# Fitting a minibinder to segregation and condensation protein B

The site on segregation and condensation protein B posed a problem of mixed chemistry: greasy helical side chains lay among polar and charged groups. Covering a greasy patch releases water favorably, but burying a polar group without a partner is costly.

The target's sequence: MKREDIKYIIESVMFAYGEPISIKELNYIINKELSSKEIEIMLNLLIEEYREQNRGIQIIKLENKYQMCTNKDYAEYIKKIIEPKKKKSLSQATLETLTIIAYKQPITKVEIEDIRGVKCDKVLQTLFENELIREAGRLNKIGKPIIYKTTDEFLKLLNIESLEELPPIENYQEVATNE

The starting binder, a three-helix miniprotein: DLIEMLLGFIELYVSNKSIEELEEQIEAIEEKIKNSDDSEEIEFNKKYLKVLKKVLKKKKEKAAQ

The predicted pose of the binder on its target:
Amino acid sequence: MKREDIKYIIESVMFAYGEPISIKELNYIINKELSSKEIEIMLNLLIEEYREQNRGIQIIKLENKYQMCTNKDYAEYIKKIIEPKKKKSLSQATLETLTIIAYKQPITKVEIEDIRGVKCDKVLQTLFENELIREAGRLNKIGKPIIYKTTDEFLKLLNIESLEELPPIENYQEVATNE
Amino acid sequence: DLIEMLLGFIELYVSNKSIEELEEQIEAIEEKIKNSDDSEEIEFNKKYLKVLKKVLKKKKEKAAQ
């Protein structure tokens, strides 16, 4: 394959795939013609090019993955022909549980319940149905409890590229006396 | 600690909402405050309301240029 065509091959693959894809997966598809860093540079240039042209299609970054998606500025027009599949506001209880998972992951159900002080079975089910959390294995402890983590959909919900963009916990101890 | 995490998270979450959605949520939270006898619930919802109004103000300022 010609190196000049790799950009167009990646665009075609991302369009057809329609899901987040990693640099390693892209590199495999192009038979390792570029290094991972060269692919990353190319993707960042594509992202900026699409943004500057204000195209109807954009590329977003989700941790170490990239996804071709529609431009959010035009969502109102897309709604006229494509019915939204899951467009519900999350309840306060669901947001609390999601927040705990986001900041404390990997975390078990018991640990979540200890923090909230209430059972969370229904809230966890809602988070799974919205694809905002996933099972990330089991602890090697009695009962083999399930570990929960956030997903790529969670990153899209907040419009952030990585978990590092979550707000740091503000320290109110400066207001409290040092006694 | 949980409240600080939640408020920071809520600001990020609601920043993606439209002006109309934010206004609807503000009304809903204001009604919760009026109908509640729980002082802890009232205190939390007042903080939540501050976050919503902060985000709404920023969005209206950007829309006006």

All structures and outcomes here were computational predictions, untested by experiment. Each trial mutated the binder and was compared with the baseline, the best design up to that point.

## Trial 1: F9E and Y13W

Together, F9E and Y13W were predicted to weaken binding severely. In the binder's first helix, Phe9 had rested against target Leu98, Thr99, Phe154 and Leu158, while Tyr13 touched the target's leucines and hydrogen-bonded to its Leu90 backbone. The variant could not be placed reliably. Burying a carboxylate was a likely penalty, although tryptophan's bulk may have contributed.

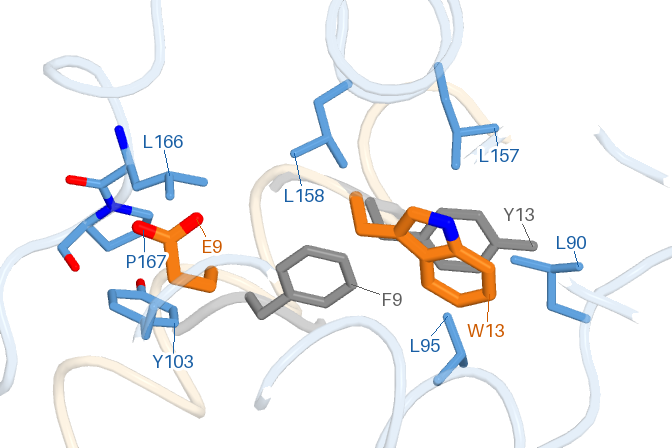
F9E and Y13W overlaid on the earlier pose near target Leu95, Leu157 and Leu158, with old side chains gray, new ones orange and target residues blue. Here and below, any dashes link polar atoms that lie close in one sampled model; the description keeps to bonds found in a majority of the models.

## Trial 2: L6T and E24N

L6T with E24N was predicted to strengthen binding, and this became the baseline. Binder Thr6 kept leucine's contacts with target Leu95 and Glu96, perhaps suiting that partly polar surface. Nearby, binder Phe9 gained target Leu166, and binder Ile10 gained target Leu95. Position 24, in the second helix, made no lasting contact either way, but its contribution could not be separated.

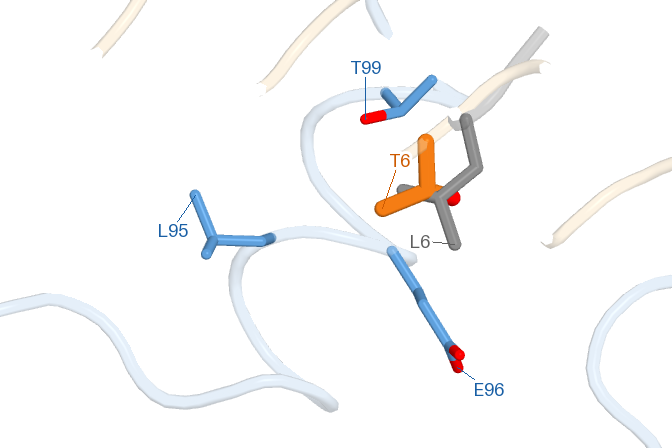
L6T beside target Leu95, Glu96 and Thr99.

## Trial 3: Y13F and N16E

Binding was predicted to diminish with Y13F and N16E, so neither was kept. Lacking tyrosine's hydroxyl, binder Phe13 retained target Leu157 and Leu158 but lost Leu90 and Leu95. In the following loop, Glu16 lost asparagine's hydrogen bond to the target's Leu157 backbone, plausibly because a carboxylate cannot donate one.

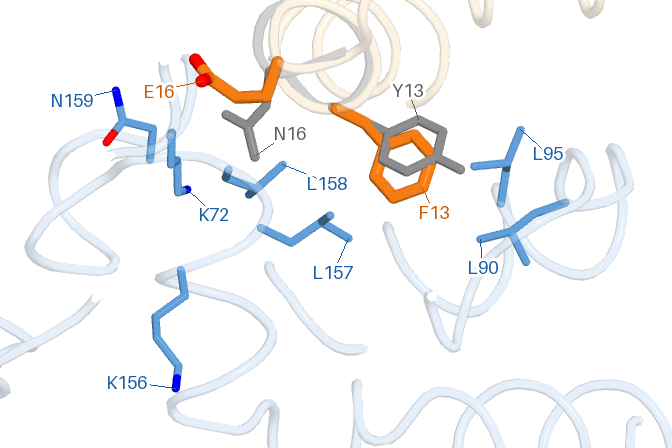
Y13F and N16E near target Leu90, Leu95, Leu157 and Asn159.

## Trial 4: T6E and N16D

The pair T6E and N16D was predicted to weaken binding drastically, and the baseline stood. No dependable pose emerged. Glutamate at binder position 6 might have been repelled by target Glu96, while Asp16 removed the amide that had bonded to the target's Leu157 backbone.

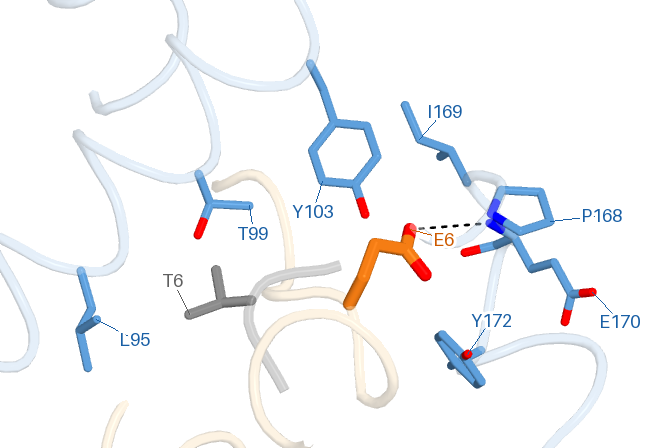
T6E with target Leu95, Thr99 and Tyr103.

## Trial 5: T6Q and L12S

T6Q and L12S were predicted to diminish binding sharply and were discarded. Binder Leu12 had covered target Leu158 and Ile160, which small, polar serine would probably do poorly. Gln6 also put a longer polar chain where threonine had met target Leu95. With the pose uncertain, both explanations remained inferences.

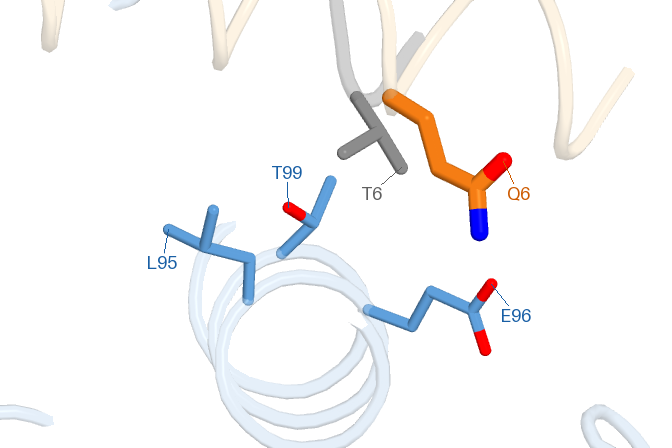
T6Q near target Leu95, Glu96 and Thr99.

## Trial 6: L2Q and I10N

Combining L2Q with I10N was predicted to weaken binding greatly, leaving the baseline in place. The binder's Leu2 had leaned on target Ile100, and its Ile10 on target Leu95. Both mutations exchanged hydrocarbon for an amide, presumably a poor partner for those residues, and no trustworthy pose resulted.

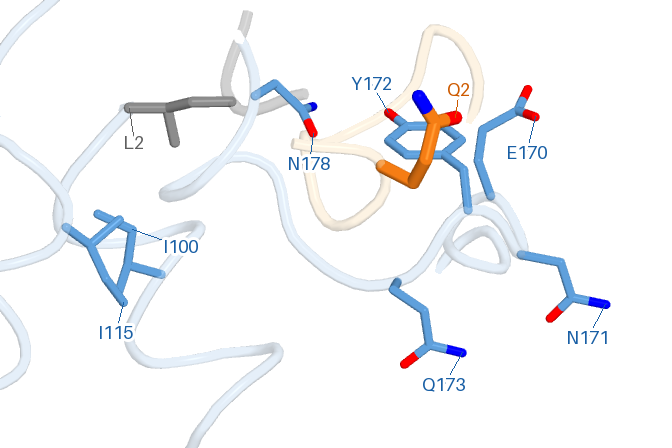
L2Q superimposed on the earlier pose, near target Ile100, Ile115 and Tyr172.

## Trial 7: F9I

F9I alone was predicted to boost binding and was carried forward. Binder Ile9 kept target Thr99 and Leu158 and added Tyr103, giving up the ring's contacts with Leu98, Phe154 and Leu166. Binder Leu12 lost target Ile160, but the binder's Leu2 now touched target Thr99 and its Thr6 hydrogen-bonded to it. The smaller, branched side chain may have let the helix settle more favorably.

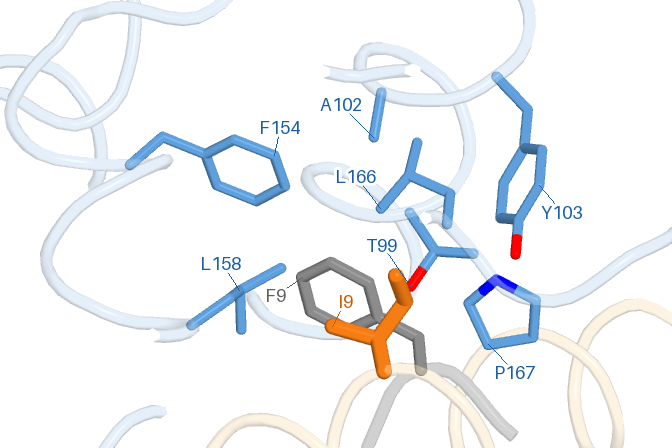
F9I among target Thr99, Tyr103, Phe154 and Leu158.

## Trial 8: K32R and F44M

K32R plus F44M was predicted to weaken binding and was set aside. In the binder's second helix, Lys32 had hydrogen-bonded to target Ser89, whereas arginine only grazed Gln92. In the third, Phe44 had lain against target Gln92, whereas methionine merely brushed Glu96. Binder Tyr13 gained contacts with target Leu90 and Leu95, but these apparently did not offset the losses, which included binder Thr6's bond to target Thr99.

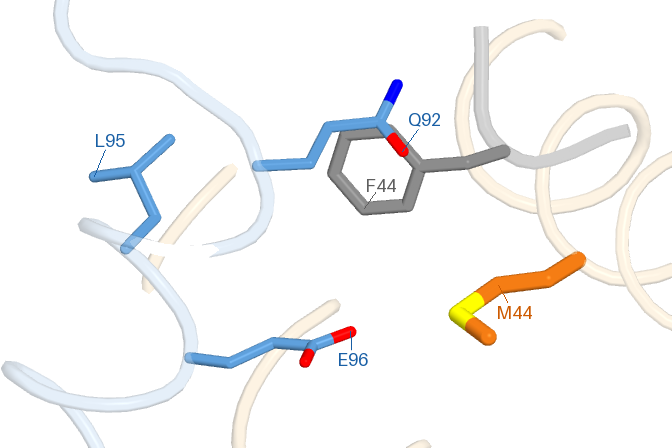
F44M near target Gln92, Leu95 and Glu96.

## Trial 9: L2N and L12I

With L2N and L12I, binding was predicted to diminish steeply, and both were dropped. Binder Ile12 preserved leucine's contacts with target Leu158 and Pro167. Binder Asn2, however, only skimmed target Ile100 and Ile115, where leucine had covered Glu96, Thr99 and Ile100. Binder Thr6 again lost its bond to target Thr99. Position 2 was therefore the likelier cause, though it was not tested alone.

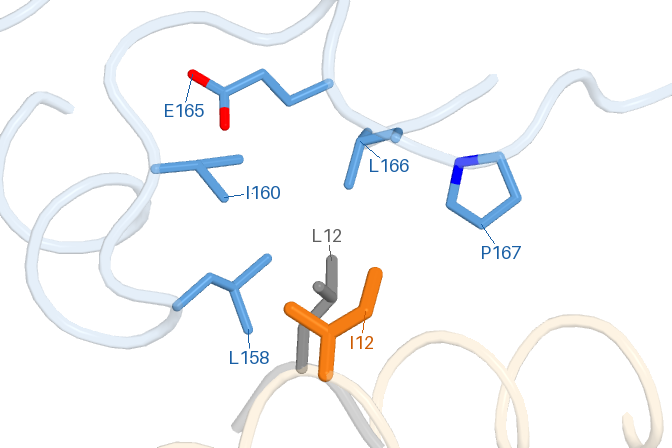
L12I beside target Leu158, Ile160 and Pro167.

## Trial 10: L2M and E40L

L2M and E40L were predicted to weaken binding, so the baseline remained. Binder Met2 held target Ile100 but lost Glu96 and Thr99, suggesting that leucine's shape mattered as well as its greasiness. Leu40, in the third helix, lost glutamate's faint touch on target Gln92. The binder also lost its hydrogen bond to target Thr99 and Glu21's salt bridge to target Lys79.

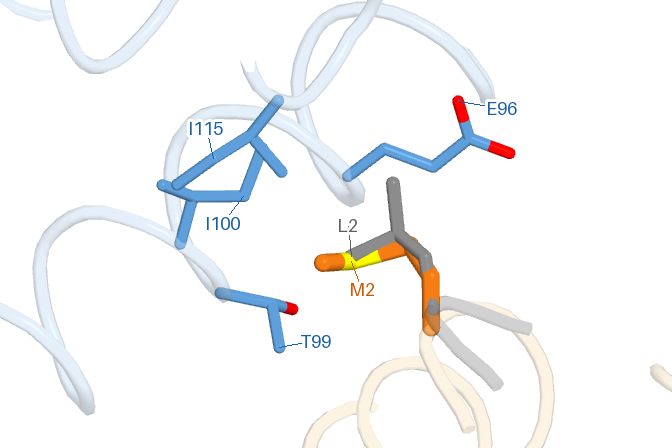
L2M near target Glu96, Thr99 and Ile100.

## Trial 11: D1P and G8W

D1P paired with G8W was predicted to diminish binding and was not retained. Binder Trp8 lay against target Pro167, which glycine had scarcely reached, and binder Met5 gained target Tyr172. Position 1 made no consistent contact in either form. The contacts did not explain the decline.

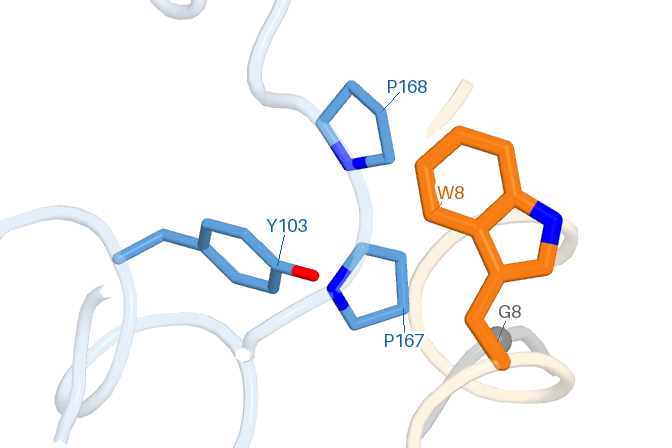
G8W with target Tyr103, Pro167 and Pro168.

## Trial 12: Y13M and A28D

Y13M and A28D were predicted to strengthen binding, giving a new baseline. Binder Tyr13 had by now touched only target Leu157, whereas flexible methionine reached Leu95, Leu157 and Leu158. In the second helix, Asp28 hydrogen-bonded to both the side chain and backbone of target Ser89, where alanine had made no steady contact. Either gain might have outweighed binder Asn16's lost bond to the target's Leu157 backbone.

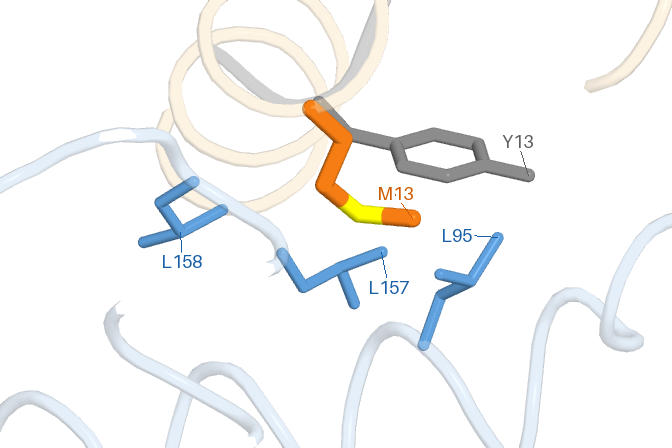
Y13M among target Leu95, Leu157 and Leu158.

## Trial 13: M13Q and D28N

Introducing M13Q and D28N was predicted to weaken binding, and Met13 and Asp28 stayed. Binder Gln13, similar in length to methionine but polar, touched only target Leu157. Binder Asn28 lost the bonds to target Ser89, perhaps because an amide accepts hydrogen bonds less strongly than a carboxylate. Binder Phe44 also slipped off target Leu95.

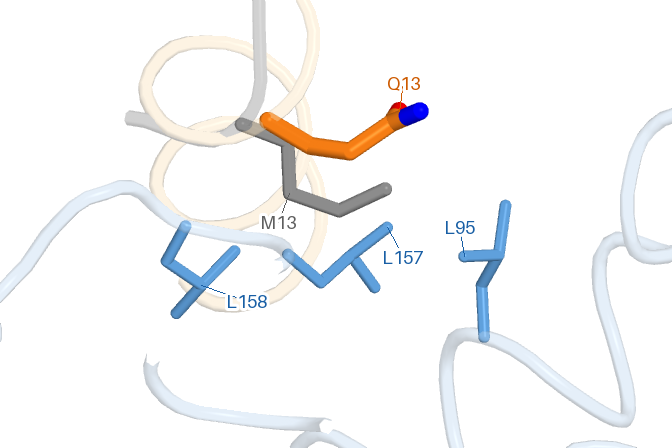
M13Q beside target Leu95, Leu157 and Leu158.

## Trial 14: I3G and E21D

I3G and E21D were predicted to leave binding about the same and were not adopted. Binder Gly3 gave up isoleucine's marginal contact with target Glu96, while Asp21 turned a passing contact with target Lys79 into a salt bridge. The effects may have been small or may have cancelled.

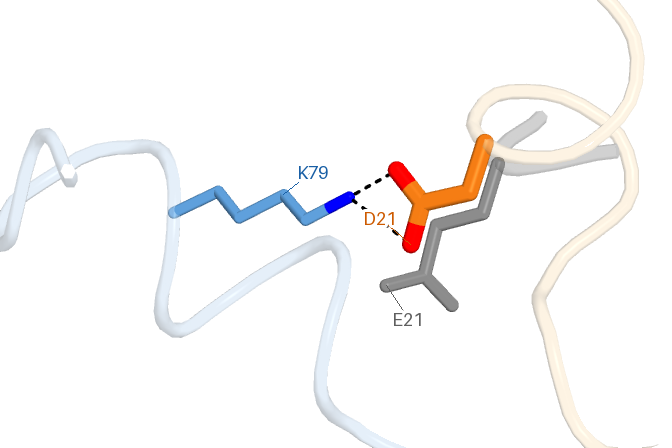
E21D near target Lys79.

## Trial 15: E20R

E20R was predicted to make little difference to binding, and the baseline held. Neither side chain at this second-helix position steadily touched the target, which probably explained why reversing the charge was tolerated.

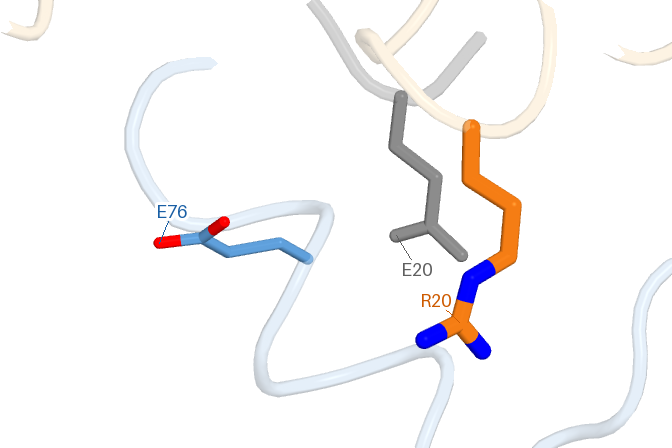
E20R with target Glu76.

## The final design

The best design came from trial 12 and carried L6T, F9I, Y13M, E24N and A28D. It was predicted to bind far more strongly than the start, with a confidently modelled interface.

Its sequence: DLIEMTLGIIELMVSNKSIEELENQIEDIEEKIKNSDDSEEIEFNKKYLKVLKKVLKKKKEKAAQ

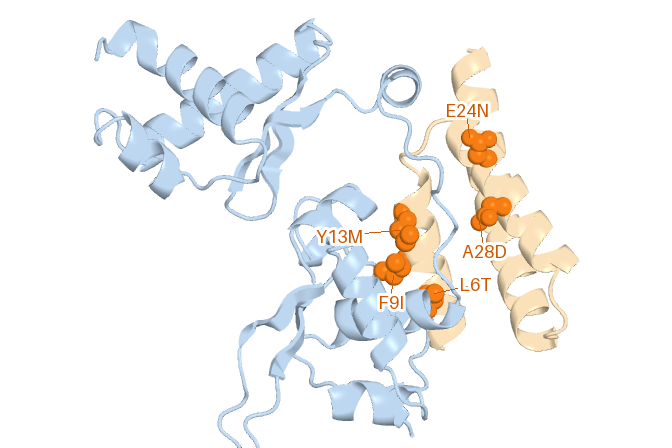
The final complex, with the target pale blue, the binder pale orange and side chains differing from the start as orange spheres.

## What this target wants from a binder

The predictions favored a largely aliphatic face on the binder's first helix: Leu2 on target Ile100, Met5 and Ile9 on Thr99 and Tyr103, and Ile10, Leu12 and Met13 across Leu95, Leu157 and Leu158. Phe44 added cover for target Gln92 and Leu95. Favored polar groups had specific partners, with binder Thr6 bonding to target Thr99 and binder Asp28 and Lys32 to target Ser89.

The predictions disfavored polar replacements at binder positions 2, 9, 10 and 12, glutamine at 13, long polar chains at 6 and acids at 16, although all were tried only in pairs. The one isolated gain, isoleucine for phenylalanine at position 9, suggested that fit mattered more than bulk.